# How a nanobody meets a JAB domain: an annotated walk-through

The target is a JAB domain-containing protein from Planctomycetales, and the sequence used may be only one domain of it. The binder is a nanobody of 114 residues, numbered here sequentially along the chain. Every structure and every binding effect below was computed, not measured.

Target sequence: MTDLPTRPPTASELLADPVVVQVLDEAWAESQSDDPENRHEEGGWIYMNLTTAELTTHRATRGEQASIDLSHPPRCEGIVVAKFHTHPNPSSEGWEPGPSASDEIVDDRHGVPDLIRADDGVYVSGPNSRRGGLAGGSGYPT

Starting nanobody: QVQLVESGGGLVQAGGSLRLSCAASGSTLNIFVMGWYRQAPGKQRELVAAIFYNDNTKYADSVKGRFTLSRDNAKNTVYLQMNSLKPEDTAVYYCNVRKEGEYWGQGTQVTVSS

Predicted starting complex, target first:
């Protein structure tokens, strides 16, 4: 492995990586989705090491009930290959679990997939992803 | 398909400079990385410099501080500015683009005379 990766990881590869699964689970738990007064979006970035292709993560500042700012990834080892965030607001209260139109616009502009953890699983937005589709169930790929 | 056109190689004295260009055309949406490899006679092809879709760069240790890679996104073109050239930099330089697969230029010769 002395050469560059030929492509970023796919959504399936990301969701199969235990580092990614762990950060999504942690972000979901921190979002407090069962607490209507304190629920909020959590998120961050996924980096790929340019030598080893290993994935690492970095958490963003916590968001608001229905928004989070992922526009300023910190400088970390590797390059950003994906973003992630949570949608803690339940669909039973009328919220859309998948990507918003705003998410889709930002994700297309940034050129990496966004993994969106909701109460029914993980959705994917961005280039080369199935638009707005559920990528994994609540337990993710095992 | 992605087609690559390289230019800018040639003969230069040690200590001199050259600027290589590589223009990508065809299906250029979602290019992941563009860059340069080189191969000297009898040696394996090696990475020189690469620029990723988010403008992060990677350089071989042997060229850091002397070579600078840049990109013009409107033209899908990368430029390799090579300064303080040494005879050891003599090689065929190949443009490389990665977009789900790999695409290679035909190579441009750089010769640095002592």
């Amino acid at each position: 492995m002395t050469d560059l990766p030929t492509r970023p990881p796919t959504a399936s590869e990301l969701l199969a990586d235990p580092v990614v699964v762990q950060v999504l689970d942690e972000a979901w738990a921190e979002s407090q989705s069962d607490d209507p007064e304190n629920r909020h979006e959590e998120g961050g970035w996924i980096y790929m090491n340019l030598t080893t292709a290993e994935l690492t993560t970095h958490r963003a500042t916590r968001g608001e009930q229905a928004s989070i700012d992922l526009s300023h990834p910190p400088r970390c080892e590797g390059i950003v290959v994906a973003k992630f965030h949570t949608h803690p607001n339940p669909s039973s209260e009328g919220w859309e679990p998948g990507p918003s139109a705003s998410d889709e616009i930002v994700d297309d502009r940034h050129g990496v997939p966004d993994l969106i953890r909701a109460d029914d699983g993980v959705y994917v937005s961005g280039p080369n992803s199935r638009r707005g589709g559920l990528a994994g169930g609540s337990g993710y790929p095992t | 398909q992605v087609q690559l056109v390289e230019s800018g190689g040639g003969l230069v004295q040690a200590g001199g400079s050259l600027r290589l260009s590589c223009a990508a055309s065809g299906s250029t949406l979602n290019i992941f990385v563009m860059g340069w490899y080189r191969q000297a006679p009898g040696k394996q092809r090696e990475l020189v410099a690469a620029i990723f879709y988010n403008d992060n760069t990677k350089y071989a240790d042997s060229v850091k501080g002397r070579f600078t890679l840049s990109r013009d996104n409107a033209k899908n073109t990368v430029y390799l500015q090579m300064n303080s050239l040494k005879p050891e930099d003599t090689a065929v330089y190949y443009c490389n683009v990665r977009k789900e697969g790999e695409y290679w230029g035909q190579g441009t010769q750089v010769t640095v005379s002592s």

## How the starting design sits

The starting design lay across three parts of the target: the N-terminal segment from M1 to P8, the strand around I79 and V80, and the loop near V112. In CDR1, binder F32 packed against target P5, T6, R7, P8, M48 and I79. In CDR2, F52 packed on L4, L50 and I79, while Y53 packed on V112 and its side chain hydrogen-bonded to the backbone of V80. N56 made a similar bond to the backbone of G78 and packed on I79, and K58 lay against L50.

In CDR3, R98 formed a salt bridge with target D3, bonded to the backbone of L4 and packed on L4 and T6. The framework helped too: Y37 hydrogen-bonded to D3 and L47 packed on L4. One feature looked awkward, since binder E102 sat near D3, and both are negatively charged.

Each step below made two mutations in the running best, the best design so far. A step's result therefore belongs to the pair, unless another step separates the two.

## CDR3 and the target's N-terminal segment

Step 1 combined R98M with E100Q. Predicted binding was reduced, so the starting design remained the running best. R98 had been the anchor to D3 and L4, whereas E100 only grazed T6, R7 and N128. The model did not place either new side chain reliably. Methionine carries no charge, so it cannot form the salt bridge to D3, which may account for part of the loss.

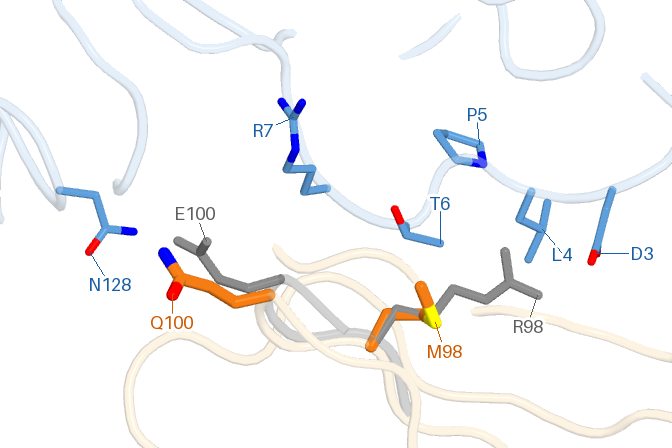
R98M and E100Q laid onto the earlier design's pose, with old side chains in gray, new ones in orange and target residues D3, L4, P5, T6, R7 and N128 in blue. In every panel, a dashed line is a polar contact in that particular model; some don't hold up in repeat predictions, and the text doesn't count them.

## F32 and its CDR2 neighbors

Step 2 tested F32Y together with A50M. The pair was inferior by the score, and the starting design was kept. F32 had broad contact with the N-terminal segment, M48 and I79, while A50 made only light contact with L4. Neither replacement settled into a dependable predicted position. Tyrosine keeps the ring but adds a polar hydroxyl, which may be less at ease among these largely greasy neighbors.

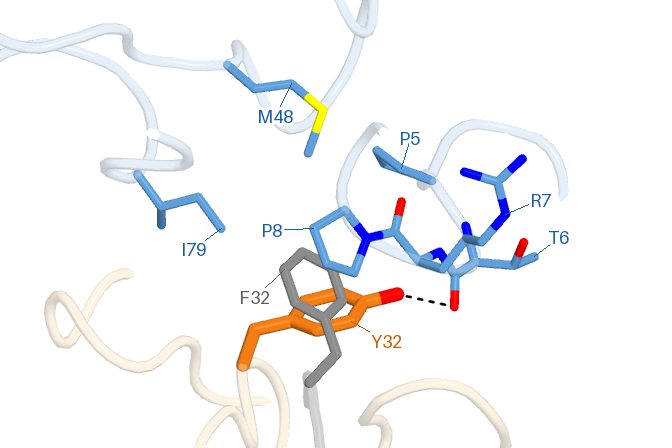
F32Y, shown with target residues P5, T6, R7, P8, M48 and I79.

Step 3 paired F32M with K58N. The predicted effect was negative, and the running best did not change. This time the aromatic ring at position 32 was removed altogether, and the lysine that had packed on L50 became a shorter asparagine. The new contacts could not be modelled with confidence. Methionine is greasy but not aromatic, so it may not replace the ring's broad, flat surface.

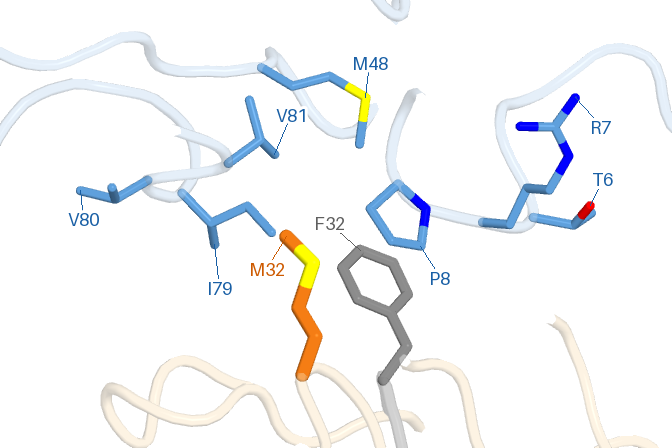
F32M, shown with target residues T6, R7, P8, M48, I79, V80 and V81.

Step 4 brought in F32R and K58L. Predicted binding was weaker than for the starting design, which stayed in place. The same two contact regions were altered, and again the positions of the new side chains were uncertain. Arginine would put a positive charge where phenylalanine had met mostly nonpolar residues and the like-charged target R7, a plausible source of the drop.

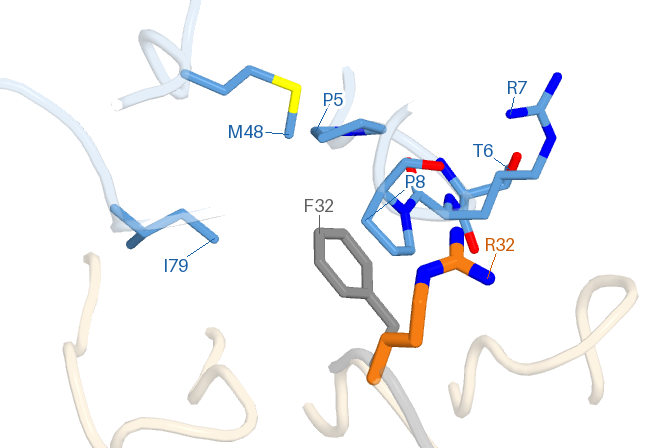
F32R laid onto the earlier design's pose, with target residues P5, T6, R7, P8, M48 and I79.

Step 5 joined F32M to F52Y. By the score this pair too was inferior, leaving the starting design as the running best. F52 had packed on L4, L50 and I79, next to the surface covered by F32. No reliable contacts were predicted for M32 or Y52. The pair removes one aromatic ring and adds a hydroxyl to another, which may suit this greasy patch less well.

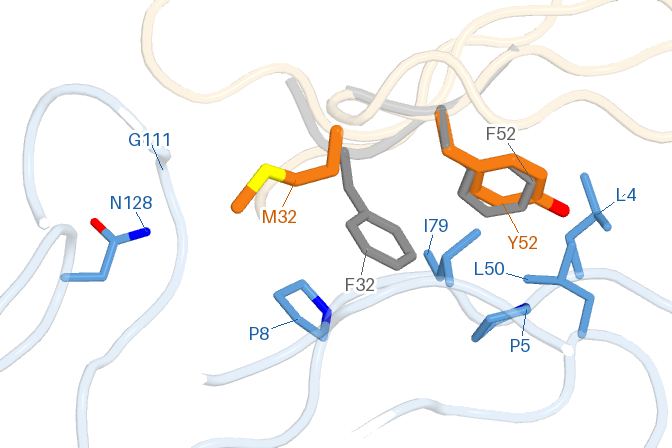
F32M and F52Y laid onto the earlier design's pose, with target residues L4, P5, P8, L50, I79, G111 and N128.

## Positions 30 and 54

Step 6 introduced N30M and N54L. Predicted binding was improved, and the design carrying both became the running best. Before the change, N30 only brushed P127 and N128, and N54 did little more at I79 and V80. Afterwards, M30 packed on G111 and P127, and its backbone hydrogen-bonded to N128. L54 packed on P73, H110 and V112.

Nearby, Y53 gained packing on P8, V81 and P113. The gain came despite the loss of two contacts with D3, the hydrogen bond from Y37 and the salt bridge from R98. The likeliest reason is that larger, greasier side chains made better use of these spots than asparagine had.

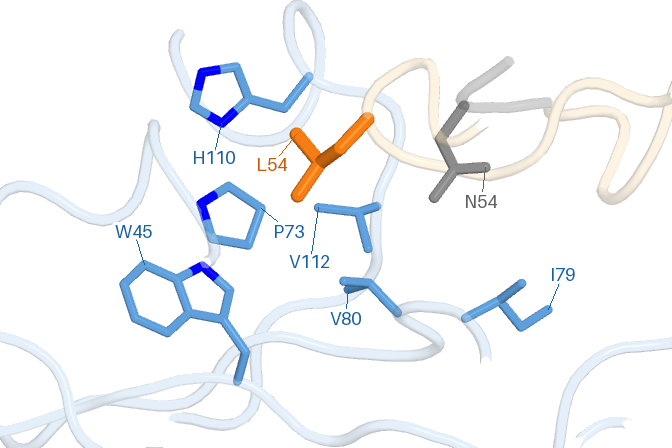
N54L, shown with target residues W45, P73, I79, V80, H110 and V112.

## CDR2, CDR1 and CDR3 together

Step 7 changed Y53W and R98T. Predicted binding was much weaker, and the step 6 design was retained. Y53 had been packing on P8, V81, G111, V112 and P113. R98 still held the backbone of L4 and packed on L4 and T6, even without its salt bridge. The model gave no trustworthy placement for either replacement. Threonine is much shorter than arginine and uncharged, so it probably cannot cover the same ground.

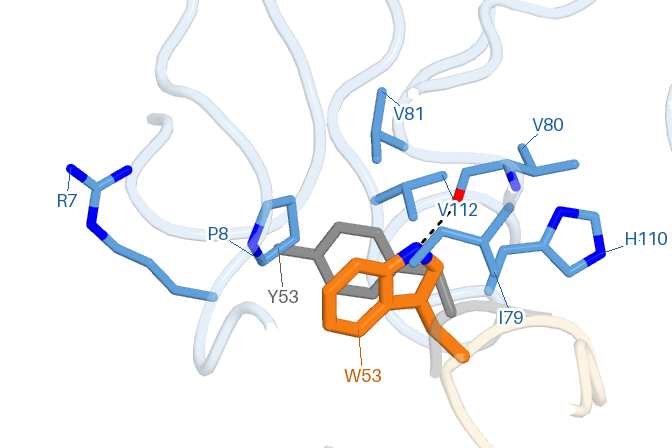
Y53W, shown with target residues R7, P8, I79, V80, V81, H110 and V112.

Step 8 put F52H alongside N56P. The predicted effect was strongly negative, so the step 6 design stayed. F52 was still packing on L4, L50 and I79, while N56 by now made only slight contact with G78 and I79. Where the new residues would sit was unclear. Histidine is aromatic but more polar than phenylalanine, which may make it a poorer partner for L4, L50 and I79.

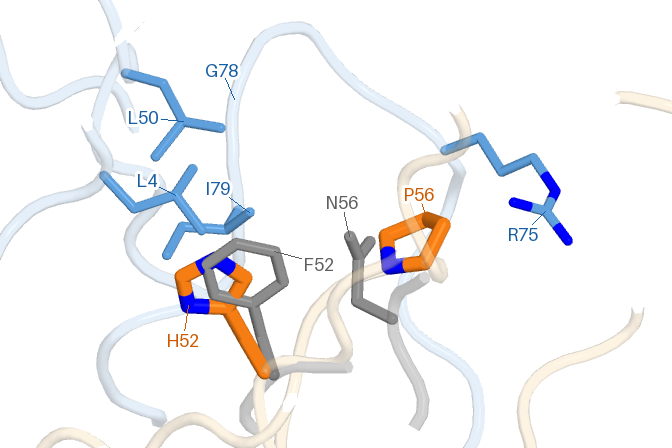
F52H and N56P laid onto the earlier design's pose, with target residues L4, L50, R75, G78 and I79.

Step 9 made F32L and V33P. The result was far inferior by the score, and the running best was unchanged. F32 had packed on P5, T6, R7, P8 and I79, with V33 just touching L4 and P5. The modelled positions of both replacements were too uncertain to interpret. Leucine is greasy but has no ring, so lost aromatic surface may have contributed.

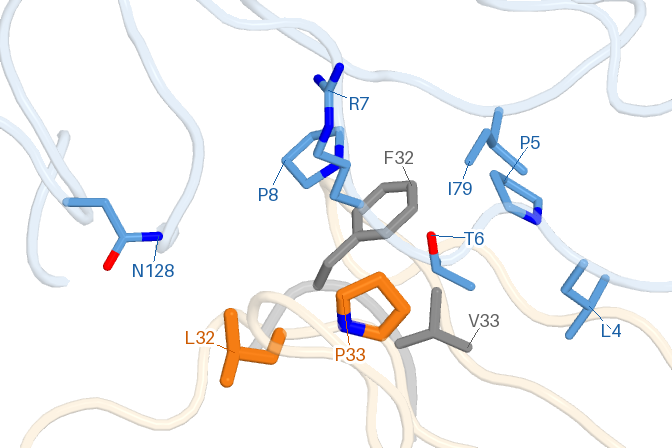
F32L and V33P laid onto the earlier design's pose, with target residues L4, P5, T6, R7, P8, I79 and N128.

Step 10 tried F32W and L54T. Predicted binding was reduced, and the step 6 design held its place. Position 32 kept an aromatic ring, though a bulkier one, while L54 gave up a side chain that had packed on P73, H110 and V112. Neither new side chain was placed with confidence. Threonine is smaller and more polar than leucine, which may have weakened that packing.

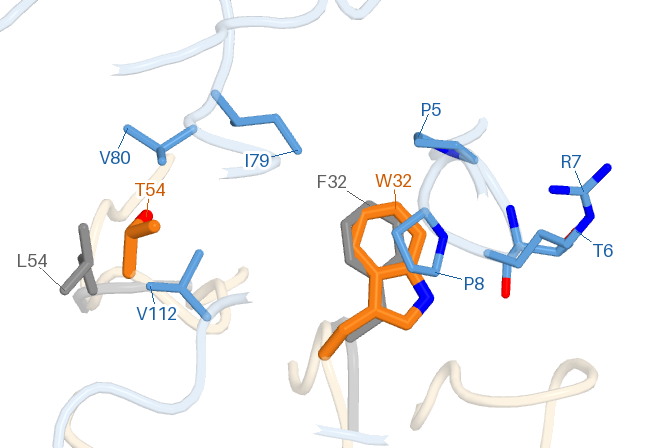
F32W and L54T laid onto the earlier design's pose, with target residues P5, T6, R7, P8, I79, V80 and V112.

Step 11 set Y53M beside L54V. Predicted binding fell sharply, and the running best remained the step 6 design. These neighbors together covered P8, P73, V81, H110 and the loop from G111 to P113. No firm contacts could be assigned to M53 or V54. Both replacements are greasy, so greasiness alone may not be enough here: methionine lacks tyrosine's ring and hydroxyl, and valine is smaller than leucine.

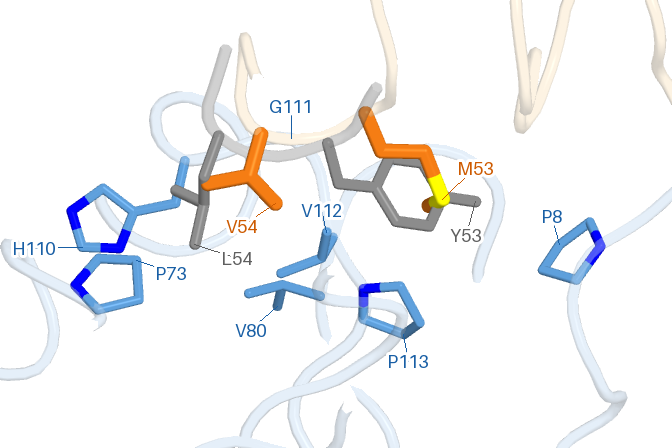
Y53M and L54V, shown with target residues P8, P73, V80, H110, G111, V112 and P113.

## The outer end of CDR1

Step 12 combined L29K with N56S. Predicted binding was greatly improved, and this design became the running best. L29 had just touched N128, whereas K29 lightly touched D108. S56 had no steady contact with the target, so the contacts do not explain what that mutation contributed.

The whole pose shifted as well. M30 packed on D108 and formed a backbone-to-backbone hydrogen bond with it, and F32 gained packing on V112. In exchange, F32 lost I79, and Y53 lost P8 and V81. A positive lysine near the negative D108 is a favorable pairing and may have helped.

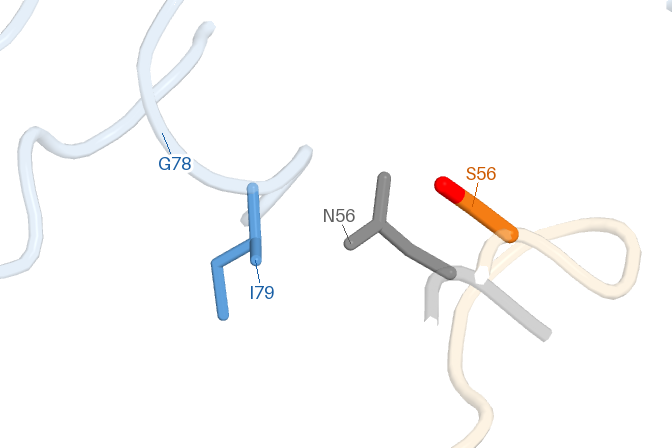
N56S, shown with target residues G78 and I79.

Step 13 applied M30R and E100G. The predicted effect was positive, and the new design became the running best. M30 had packed on D108, G126, P127 and R131. R30 kept the backbone bond to D108 and all of that packing except R131, then added a salt bridge with D108 and a side-chain hydrogen bond to the backbone of G126.

In CDR3, E100 had only skimmed T6 and R7, while G100 formed a backbone-to-backbone hydrogen bond with T6. The new charge pairing at D108 probably helped, although the two mutations were not tested apart.

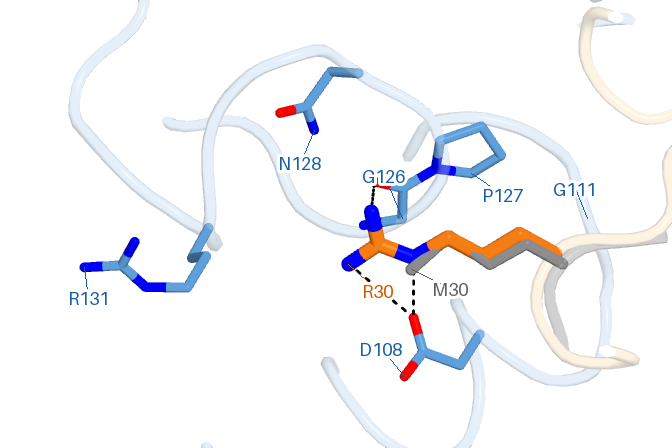
M30R, shown with target residues D108, G111, G126, P127, N128 and R131.

## CDR2 and CDR3 in the shifted pose

Step 14 tested A50L and Y53N. Predicted binding was weaker, and the step 13 design was kept. Y53 now packed on W45, P73, V80, K83, H110 and V112, and its side chain bonded to the backbone of L70. N53 kept only packing on G111 and a bond to that residue's backbone.

L50 touched L4 as lightly as A50 had. Some packing appeared elsewhere, but R30 lost its backbone bond to D108 and its packing there, and K29 also lost D108. Asparagine is small and has no ring, so it probably could not fill tyrosine's place.

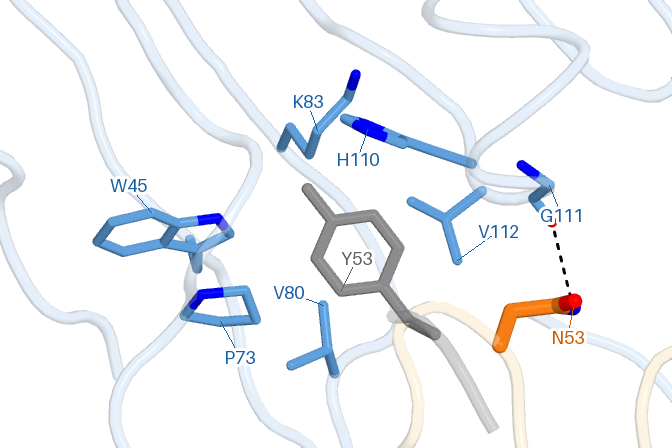
Y53N, shown with target residues W45, P73, V80, K83, H110, G111 and V112.

Step 15 made K58N and R98Q. The pair was far inferior by the score, leaving the step 13 design as the running best. In that design R98 again had its salt bridge with D3, along with its bond to the backbone of L4 and its packing on L4 and T6. Q98 kept only the packing on T6.

Y37 also lost its hydrogen bond to D3, and E102 lost its packing on T6. N58 gained packing on M1, where K58 had only brushed G78 and I79, but this did not rescue the score. Glutamine is polar but uncharged, so it cannot replace the salt bridge.

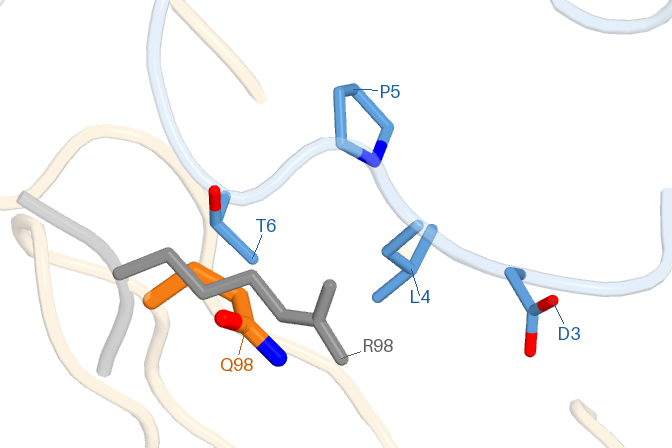
R98Q, shown with target residues D3, L4, P5 and T6.

Step 16 brought together F52W and R98M. Predicted binding was much reduced, and the step 13 design was retained. W52 packed on L4 and I79 just as F52 had, so its listed contacts offer no explanation. M98 packed only on T6, losing both the salt bridge with D3 and the hold on L4. Y37 lost D3 as well, and Y53 gave up W45 and P73 while gaining a hydrogen bond to H110. The loss of charge at position 98 is again a likely contributor.

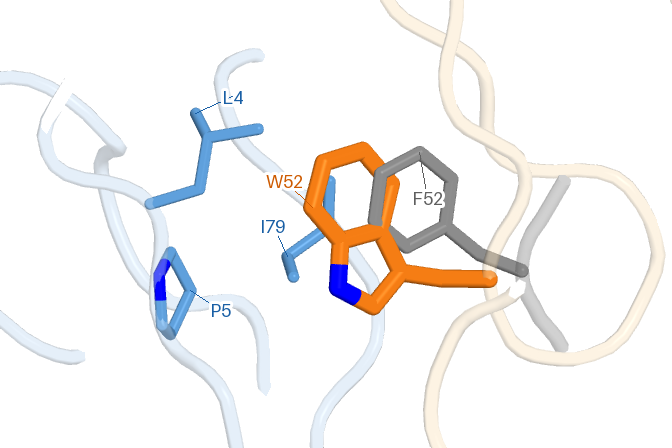
F52W, shown with target residues L4, P5 and I79.

## The final design

The overall best was the step 13 design, which carries L29K, N30R, N54L, N56S and E100G relative to the start. Its predicted binding was far stronger than the starting design's.

Final nanobody: QVQLVESGGGLVQAGGSLRLSCAASGSTKRIFVMGWYRQAPGKQRELVAAIFYLDSTKYADSVKGRFTLSRDNAKNTVYLQMNSLKPEDTAVYYCNVRKGGEYWGQGTQVTVSS

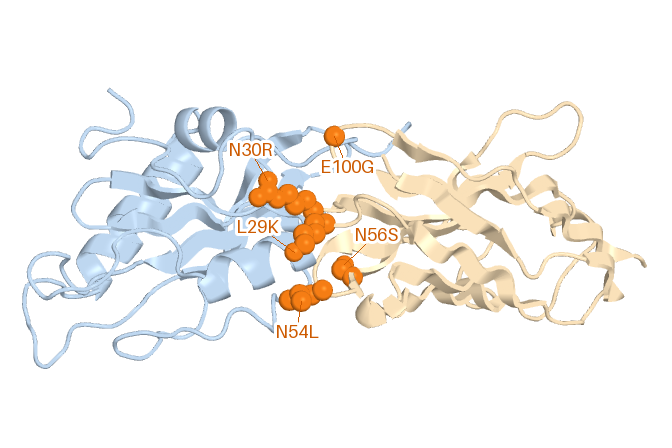
The whole final complex, with the target in pale blue, the binder in pale orange and the side chains that differ from the start as orange spheres.

## What this target wants from a binder

The predictions favor arginine at binder position 98, where it can pair with D3 and hold L4. Methionine, threonine and glutamine there all came with weaker predicted binding, though always alongside a second mutation.

They also favor phenylalanine at 32, facing the segment from P5 to P8. Tyrosine, tryptophan, methionine, leucine and arginine all scored lower in pairs, so neither a ring nor greasiness alone seems sufficient. Phenylalanine at 52, against L4 and I79, likewise outscored the pairs containing tyrosine, histidine or tryptophan.

Tyrosine at 53 and leucine at 54 cover the surface around P73, H110 and V112. Polar or smaller replacements are best avoided there, and even tryptophan at 53 did poorly in its pair.

Near D108, the predictions favor positive charge: lysine at 29 and arginine at 30. Glycine at 100 accompanied a backbone bond to T6. Each of these arrived with another mutation, so its separate share is unknown. The case for serine at 56 is weaker still, because it made no steady contact.

Finally, the predictions give no support for enlarging A50 or replacing K58, but those changes too were tested only in pairs.